# Nanobody variants against an Erwiniaceae ASCH domain-containing protein

Target, an ASCH domain-containing protein from Erwiniaceae: MQYLEIVPRLIPAVRNGTKRHTIRWQEGAVRCGPLTYINQQDPSERLVVWVTEVKTMSLSQAADYLGMSAEWPDPIMLAGMREHYPAIELDSAVVIIHHLSPAATQARFDAGDV

Starting nanobody (VHH): DVQLVESGGGLVNPGGSLRLSCAASGRDFSLLLVGWFRQAPGKEREFVVAIAHDDRTYDAVSLEGRFTISRDNAKNTVYLQINSLRPEDTAVYYCASAFPIYIPNPRDPDLWKYWGQGTLVTVSS

Predicted structure:
């Protein structure tokens, strides 16, 4: 079972399907398939999503890859990521994990995909 | 951390105008997405408008362009200009901010990390 911690305020966005990716650094390997988000402040609150794609790149490439170059120039990417990873740098190798909504994940399970 | 303090609320007549201010403390102000939400009595918190680091704005279509956001980085302050005030604009107005990488949808108040205390705007009926 693979899992990731998530801050509580982002859980509603995962639940409603507006948050479909996460950027991680130095948190161990993630593979395609089921993934459990665990509320960082309440481990009993969990959401299952299906990982569809895992990409590794430097933090400096992430905004362009996500189509957010105008919104997320380097200072913004660095300051935002340092809220969770104080030692991260622009040349740090980050993992961008794409996933389905919980509802689409459940639909995939209901269709017999394992 | 970021602290936000709203000011400028009060009682106004219909058709009038009001400017709200949101003073921010913190070293990253110029990098933050900053926005305004409002909450009328008995209603959920509603997105009004936001401004990004490059002065790009995001606004609620339902407000018909009556709400204009601006930013003064030298003063660490964001302003909300409200024109053509209507009784239905009566609400507590909240300033909010977050680093943009955490905001896939600026309309969702749950995604915003930092919040002010709110300032009351009352439009007389």
């Amino acid at each position: 079972m693979q899992y990731l911690e998530i801050v509580p305020r982002l859980i509603p966005a995962v639940r409603n399907g507006t948050k479909r990716h996460t950027i991680r650094w130095q948190e161990g390997a993630v593979r395609c398939g089921p993934l459990t988000y665990i509320n960082q402040q309440d481990p009993s609150e969990r959401l299952v999503v299906w990982v569809t794609e895992v990409k590794t790149m430097s933090l400096s490439q992430a905004a362009d890859y996500l189509g957010m170059s105008a919104e997320w120039p380097d200072p913004i990417m660095l300051a935002g990521m340092r809220e969770h990873y104080p030692a991260i740098e622009l040349d740090s190798a980050v993992v961008i994990i794409h996933h389905l909504s919980p509802a689409a994940t459940q639909a995939r399970f209901d269709a017999g995909d394992v | 951390d970021v602290q936000l303090v709203e000011s400028g609320g009060g009682l106004v007549n219909p058709g009038g105008s009001l400017r709200l201010s949101c003073a921010a403390s913190g070293r990253d102000f110029s990098l933050l997405l900053v926005g305004w939400f409002r909450q009328a009595p008995g209603k959920e918190r509603e997105f009004v408008v936001a401004i990004a680091h490059d002065d790009r704005t995001y606004d609620a279509v339902s407000l018909e362009g009556r709400f204009t956001i601006s930013r003064d980085n030298a003063k660490n302050t964001v302003y909300l200009q409200i024109n053509s005030l209507r009784p239905e604009d009566t609400a507590v107005y909240y300033c909010a901010s977050a680093f943009p990488i955490y905001i896939p949808n600026p309309r969702d108040p749950d995604l915003w990390k930092y919040w002010g205390q709110g300032t009351l705007v009352t439009v007389s009926s």

The site centers on a target helix spanning P75 to H84 and the preceding loop, A70 to P73. Target R9, L10 and A13, also helical, and loop residue T18 extend it. In the starting design, CDR1 and CDR2 meet the A70 loop and the start of the central helix, while CDR3 lies along that helix and reaches toward R9. Residues are numbered sequentially along each chain, not by an antibody scheme.

All structures and binding changes are computed from predicted interfaces, and none is measured. Each variant is built from and compared with the working design, the best so far, which is initially the starting nanobody.

## 1. L31I and H53Y

Binder L31 in CDR1 rests against target P75 and I76. H53 in CDR2 hydrogen-bonds to the backbone of target A70 and contacts E71, P73 and I76. Together, L31I and H53Y are computed to be roughly neutral, and the working design is unchanged.

Y53 reproduces the histidine's contacts, while I31 keeps target I76 but loses P75. The surface by position 53 appears to accept either ring, although offsetting effects are possible.

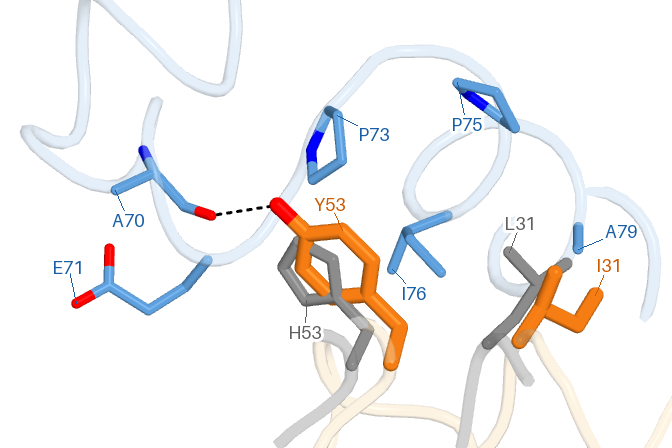
H53Y and L31I beside target A70, E71, P73, P75 and I76, with old side chains gray, new ones orange and target residues blue. Only one of the repeated predictions is pictured each time, with dashes for its possible hydrogen bonds; a bond that most other predictions lack is treated as absent in the text.

## 2. Y58F and P104G

Y58F alters a CDR2 residue with no stable target contact, and P104G replaces a CDR3 proline lying against target T18. The pair is computed to be unfavorable and is dropped.

No reliable bound arrangement emerges. Glycine may loosen CDR3 while removing the proline's packing surface, but the lost hydroxyl at binder position 58 could also matter.

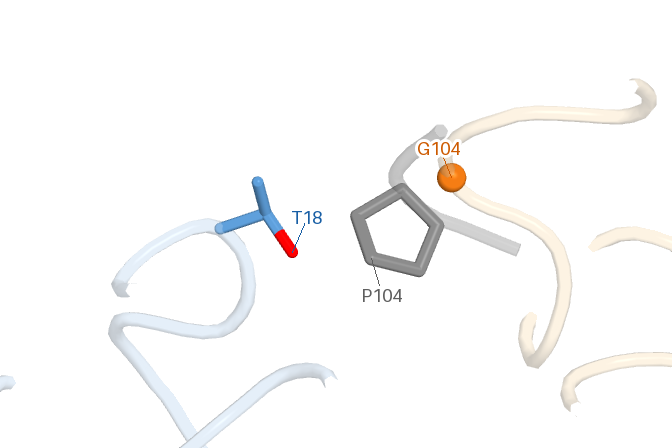
P104G next to target T18.

## 3. Y102M and D108A

In CDR3, Y102 contacts target L10, G80 and H84, hydrogen-bonding to H84 and the G80 backbone, whereas D108 only grazes target N16. Mutating them to methionine and alanine, respectively, is computed to be unfavorable, so neither change is kept.

The complex is too uncertain for contacts to be assigned. A flexible methionine plausibly covers the flat surface at target G80 less well than an aromatic ring, though D108A may contribute.

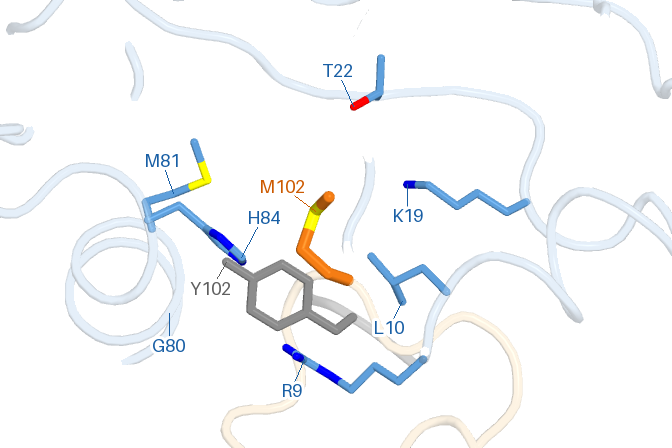
Y102M among target R9, L10, G80, M81 and H84.

## 4. L33I and L111D

L33I changes a CDR1 residue that makes no persistent contact. L111D changes a CDR3 leucine that brushes target R9, L10 and A13. The computed effect is unfavorable, and the starting nanobody remains the working design.

The variant cannot be placed on the target with confidence. Although target R9 is positively charged, an aspartate beside nonpolar L10 and A13 may lose water without finding a good partner. The share of L33I is unknown.

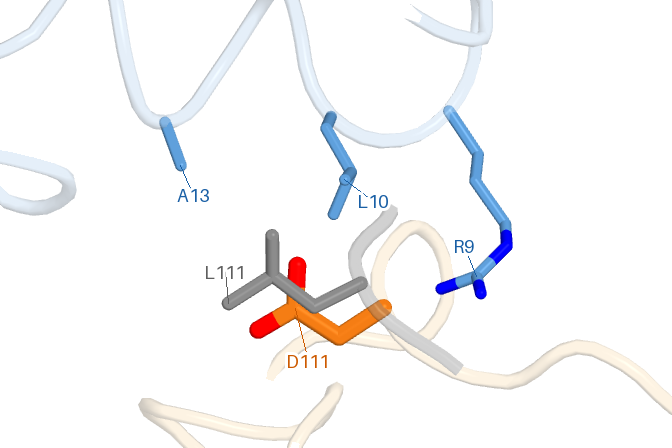
L111D near target R9, L10 and A13.

## 5. N105S and L111S

Serine replaces both N105, which lightly touches target T18, and L111, at the edge of target R9, L10 and A13. This CDR3 pair is computed to be favorable, and the variant becomes the working design.

S105 still just reaches target T18, while the S111 backbone forms a hydrogen bond to target R9. Elsewhere in the binder, the Y102 backbone also bonds to R9, and P104 settles against target L10 and A13. The smaller side chains probably let CDR3 sit closer to this helix, although neither mutation can be credited alone.

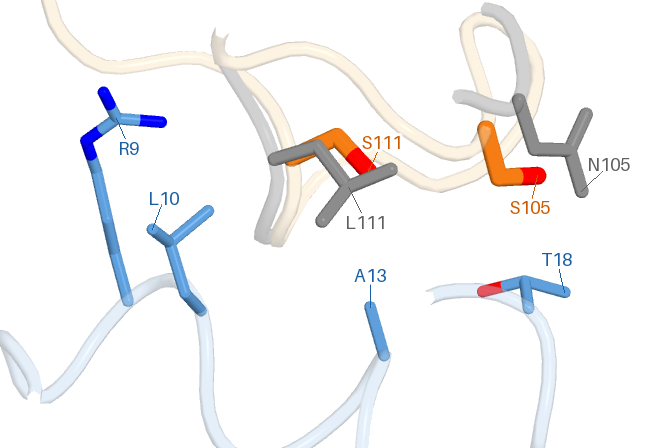
L111S and N105S with target R9, L10, A13 and T18.

## 6. F99H and I101R

Binder F99 covers target A79, G80 and E83, and its CDR3 neighbor I101 contacts target W72, G80 and M81. F99H with I101R is computed to be strongly unfavorable and is discarded.

The prediction yields no dependable complex. Both mutations bring polar groups onto a largely nonpolar patch, and burying an arginine charge near target W72 and M81 is likely to be costly.

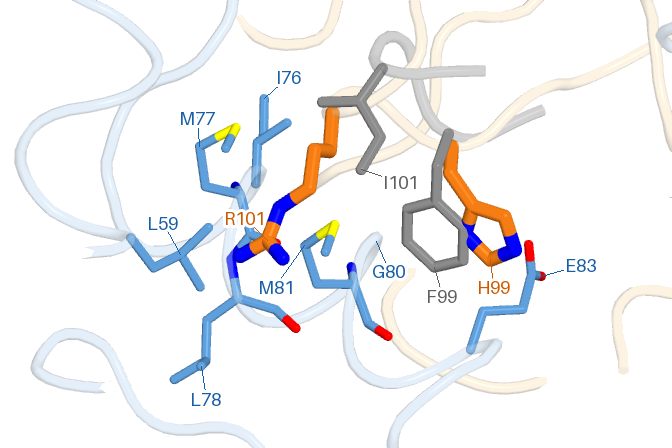
I101R and F99H overlaid on the earlier design's pose, near target I76, M77, G80, M81 and E83.

## 7. R56F and F99D

R56F replaces the CDR2 arginine that lies against target E71 and forms a salt bridge with it. F99D replaces the ring over target A79, G80 and E83. The result is computed to be strongly unfavorable, leaving the working design as it is.

The binding geometry is unresolved. Phenylalanine cannot form the salt bridge, and aspartate would put a negative charge near target E83, so either mutation could account for the loss.

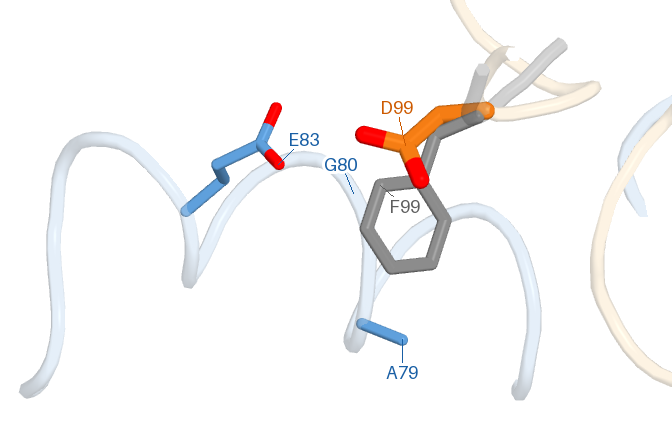
F99D overlaid on the earlier design's pose, beside target A79, G80 and E83.

## 8. L31S and P100R

Binder L31 and P100 approach target I76 from CDR1 and CDR3, with L31 also touching target P75. Introducing L31S and P100R is computed to be unfavorable by a large margin, and both are set aside.

New contacts cannot be read reliably. A small polar residue and a long charged one are probably poor partners for target I76, and removing the proline may also change the shape of CDR3.

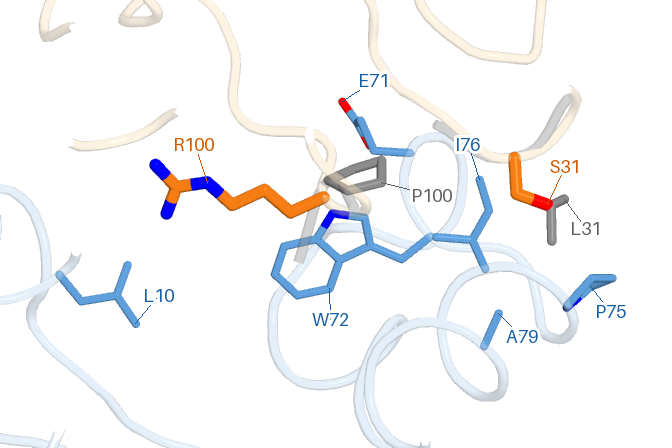
P100R and L31S superimposed on the earlier design's pose, with target E71, W72, P75 and I76.

## 9. Y102L and D108Q

In the working design, Y102 lies against target G80 and H84, hydrogen-bonds to the G80 backbone, and uses its own backbone to bond to target R9. Binder D108 skims target N16. Y102L with D108Q is computed to be unfavorable and is not retained.

L102 keeps the bond to R9 but contacts target E83 in place of G80 and H84, and Q108 has no stable partner. Binder S105 gains a hydrogen bond to target T18, while binder K113 loses its packing against E83. As with methionine, the result suggests that position 102 prefers an aromatic ring.

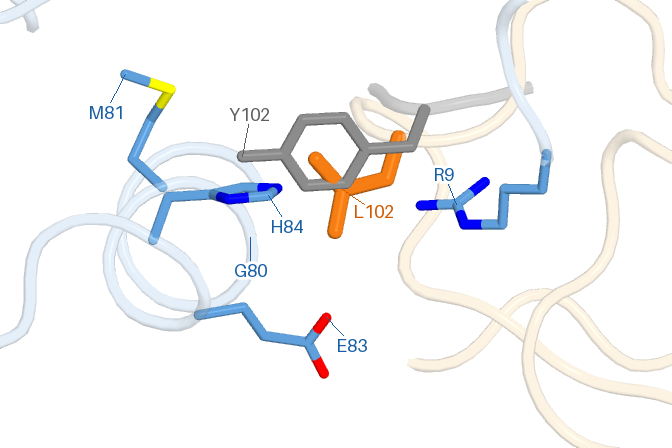
Y102L among target R9, G80, M81, E83 and H84.

## 10. S105N and S111D

S105N restores the original residue at a marginal contact with target T18, and S111D replaces the serine whose backbone bonds to target R9. The computed change is strongly unfavorable, so both serines stay.

No well-defined complex is predicted. This sequence differs from the starting nanobody only by aspartate at position 111, which implicates that residue and agrees with variant 4. A nearby arginine apparently does not guarantee that an acidic side chain will fit.

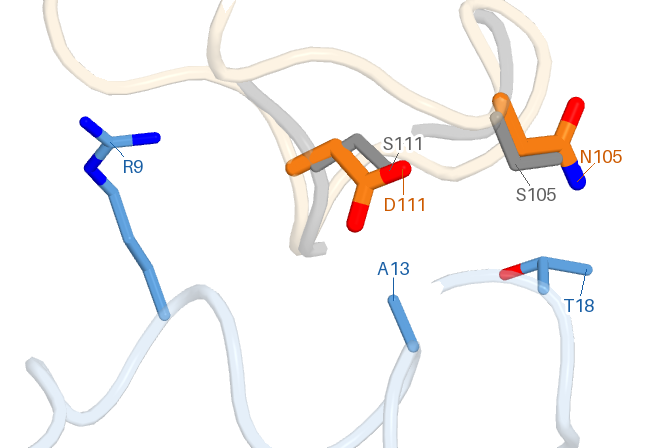
S111D and S105N near target R9, A13 and T18.

## 11. D54N and A98G

D54N neutralizes a CDR2 residue that just reaches target A70. A98G removes a methyl group from a CDR3 position without steady contact. The combination is computed to be favorable, and both mutations enter the working design.

The contacts are essentially unchanged and do not explain the gain. Less negative charge in the vicinity of target E71, or more backbone freedom at the base of CDR3, might be responsible.

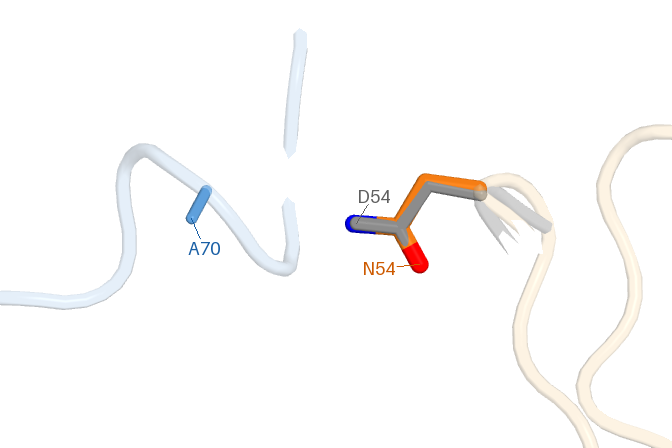
D54N beside target A70.

## 12. I101M and Y102F

Binder I101 sits against target W72, G80 and M81. Binder Y102 covers target G80 and H84 and has a backbone bond to R9, but at this stage makes no side-chain hydrogen bond to the target. I101M and Y102F are jointly computed to be favorable and are carried forward.

M101 contacts target W72, I76 and M77, while F102 retains the tyrosine's contacts and adds target M81. R27 in CDR1 also gains a salt bridge to target E83. An unbranched methionine and a ring without a hydroxyl may fit this nonpolar surface more closely, though their contributions are not separated.

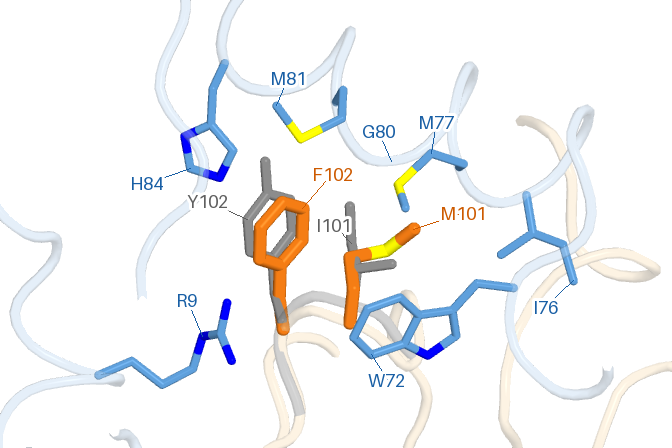
Y102F and I101M with target R9, W72, I76, M77, G80, M81 and H84.

## 13. L33I and F102Y

L33I changes a CDR1 residue without stable contacts, and F102Y returns the hydroxyl to the ring on target G80, M81 and H84. This variant is computed to be unfavorable and is not adopted.

I33 likewise has no stable contact. Y102 keeps its backbone bond to target R9 and gains a hydrogen bond to the G80 backbone, but loses M81. The added bond may not repay the lost packing and the cost of burying a hydroxyl, although L33I could act indirectly.

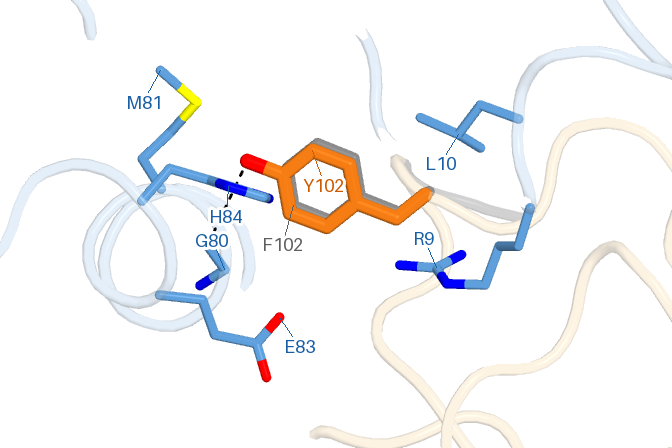
F102Y among target R9, G80, M81 and H84.

## 14. L31P and D110N

L31P replaces the CDR1 leucine on target P75 and I76, while D110N neutralizes a CDR3 residue at the fringe of target R9. Their effect is computed to be unfavorable, and the working design stands.

P31 contacts only target I76, and N110 brushes target R9 and P12. Contact with P75 is also lost in the neutral variant 1, so that alone is a weak explanation. Proline may distort CDR1, or removing the charge may reduce attraction to R9.

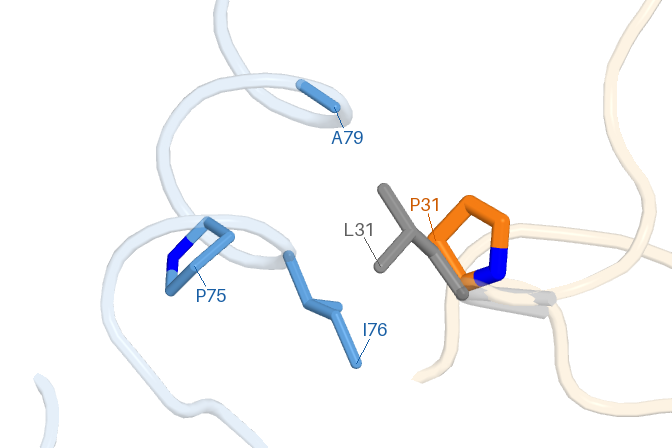
L31P next to target P75, I76 and A79.

## 15. P100L and S105P

P100L removes a CDR3 proline that now touches target W72 and I76, and S105P introduces one at the light contact with target T18. The exchange is computed to be strongly unfavorable and is rejected.

L100 contacts target W72, M77, G80 and M81, while P105 has no lasting contact. The binder's M101 backbone bonds to target W72, and F102 reaches target A13 and K19. However, binder R27 and R56 lose their salt bridges, and F99 leaves target G80. Relocating a proline probably reshapes CDR3, creating new contacts at the expense of more valuable ones.

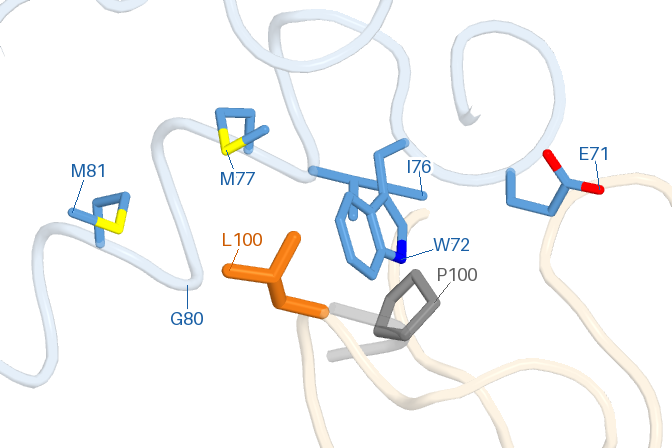
P100L with target E71, W72, I76, M77, G80 and M81.

## 16. D28G and N54Y

D28 in CDR1 and N54 in CDR2 make only glancing contact with target A79 and A70, respectively. With D28G and N54Y, the computed outcome is unfavorable, and neither is kept.

G28 has no stable contact, and the larger Y54 still only grazes A70. The salt bridge from binder R27 to target E83 disappears, perhaps because an adjacent glycine makes CDR1 more mobile.

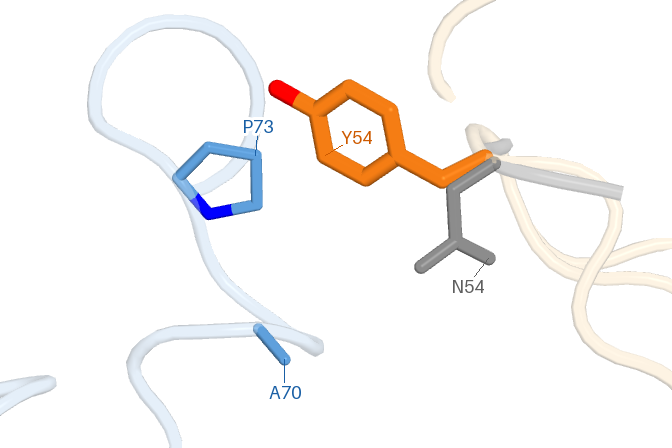
N54Y near target A70 and P73.

## 17. M101G and S111G

Glycine replaces both binder M101, which lies on target W72, I76 and M77, and binder S111, whose backbone bonds to target R9. The mutations are computed to be strongly unfavorable and go no further.

The variant has no trustworthy placement on the target. Removing methionine probably leaves a gap over the nonpolar patch, and the added glycines may make CDR3 harder to hold in its bound shape.

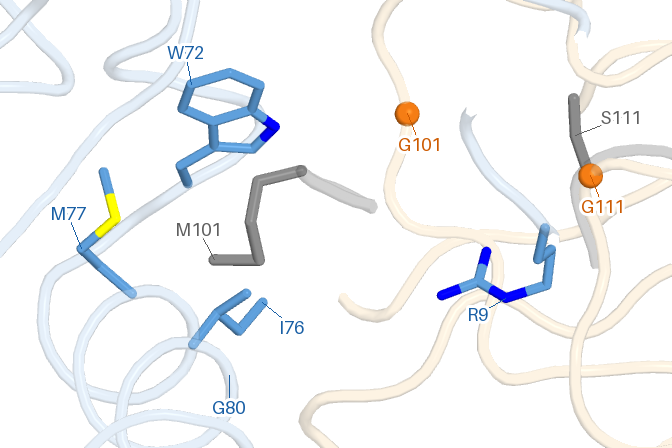
M101G and S111G overlaid on the earlier design's pose, with target R9, W72, I76, M77 and G80.

## 18. L31Y and S111P

L31Y enlarges the binder residue on target P75 and I76, and S111P puts proline where the binder backbone bonds to target R9. A strongly unfavorable change is computed, so the working design keeps L31 and S111.

The predicted complex is too uncertain to interpret in detail. Tyrosine may crowd the start of the target helix, while proline restricts the backbone and could disrupt the bond to R9.

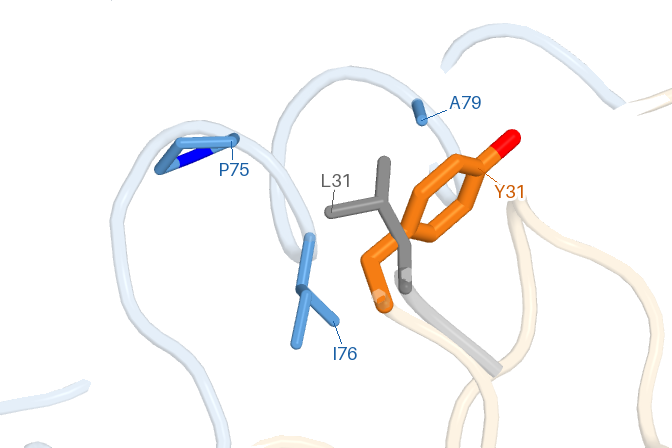
L31Y superimposed on the earlier design's pose, beside target P75, I76 and A79.

## 19. F102Y and S111Y

Tyrosine replaces binder F102, which covers target G80, M81 and H84, and binder S111. Both original residues bond to target R9 through their backbones. The pair is computed to be unfavorable and is not carried forward.

Y111 keeps its bond, packs against target R9, P12 and A13, and hydrogen-bonds to the A13 backbone. Y102 bonds to the target G80 backbone but loses M81 and R9, and the salt bridge from binder R27 to target E83 is gone. The gains at the edge of the site apparently fail to offset these losses.

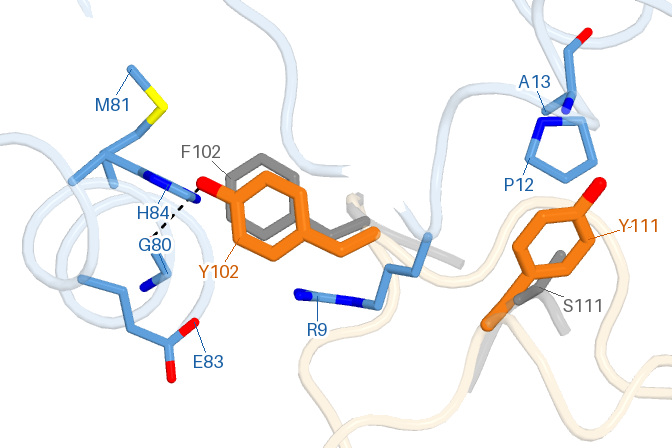
F102Y and S111Y with target R9, P12, A13, G80, M81, E83 and H84.

## Final design

The best design is variant 12: DVQLVESGGGLVNPGGSLRLSCAASGRDFSLLLVGWFRQAPGKEREFVVAIAHNDRTYDAVSLEGRFTISRDNAKNTVYLQINSLRPEDTAVYYCASGFPMFIPSPRDPDSWKYWGQGTLVTVSS

It carries D54N, A98G, I101M, Y102F, N105S and L111S. Relative to the starting nanobody, these mutations together are computed to be strongly favorable, and the interface is predicted with confidence.

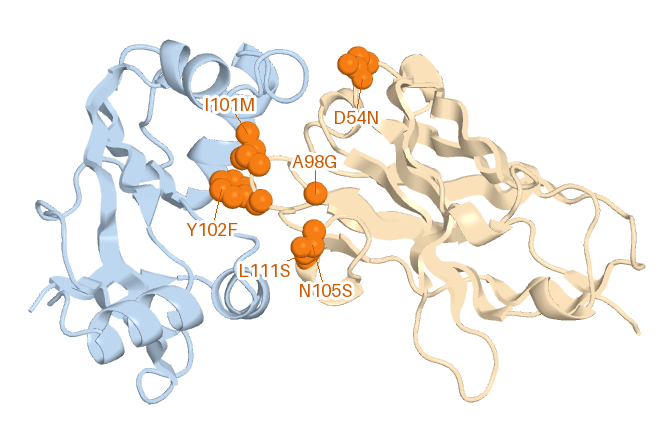
The whole final complex, with the target pale blue, the binder pale orange and side chains that differ from the start as orange spheres.

## What the predictions favor

The predictions favor a nonpolar CDR3 core over target W72 and the P75 to H84 helix. This means aromatic rings at binder positions 99 and 102, proline at 100 and a hydrophobic chain at 101, with M101 and F102 the best pairing tried. Binder L31 extends this surface over target P75 and I76, and histidine or tyrosine at 53 covers the adjoining loop. Near target R9, L10 and A13, the preferred arrangement is binder P104 with serines at 105 and 111, and backbone hydrogen bonds from 102 and 111 to R9.

Around the core, binder R56 pairs with target E71. Binder R27 and K113 form salt bridges to target E83, and binder Y114 hydrogen-bonds to it, although these last three positions are never mutated.

The predictions argue against polar or charged replacements in the core, nonaromatic residues at binder position 102, aspartate at 111, and moving the CDR3 prolines. Glycine fares poorly where it replaces a contacting residue but is accepted at 98. Because the mutations come in pairs, most single-position preferences remain inferences. Overall, the predictions favor preserving the core packing and surrounding salt bridges over adding contacts that displace them.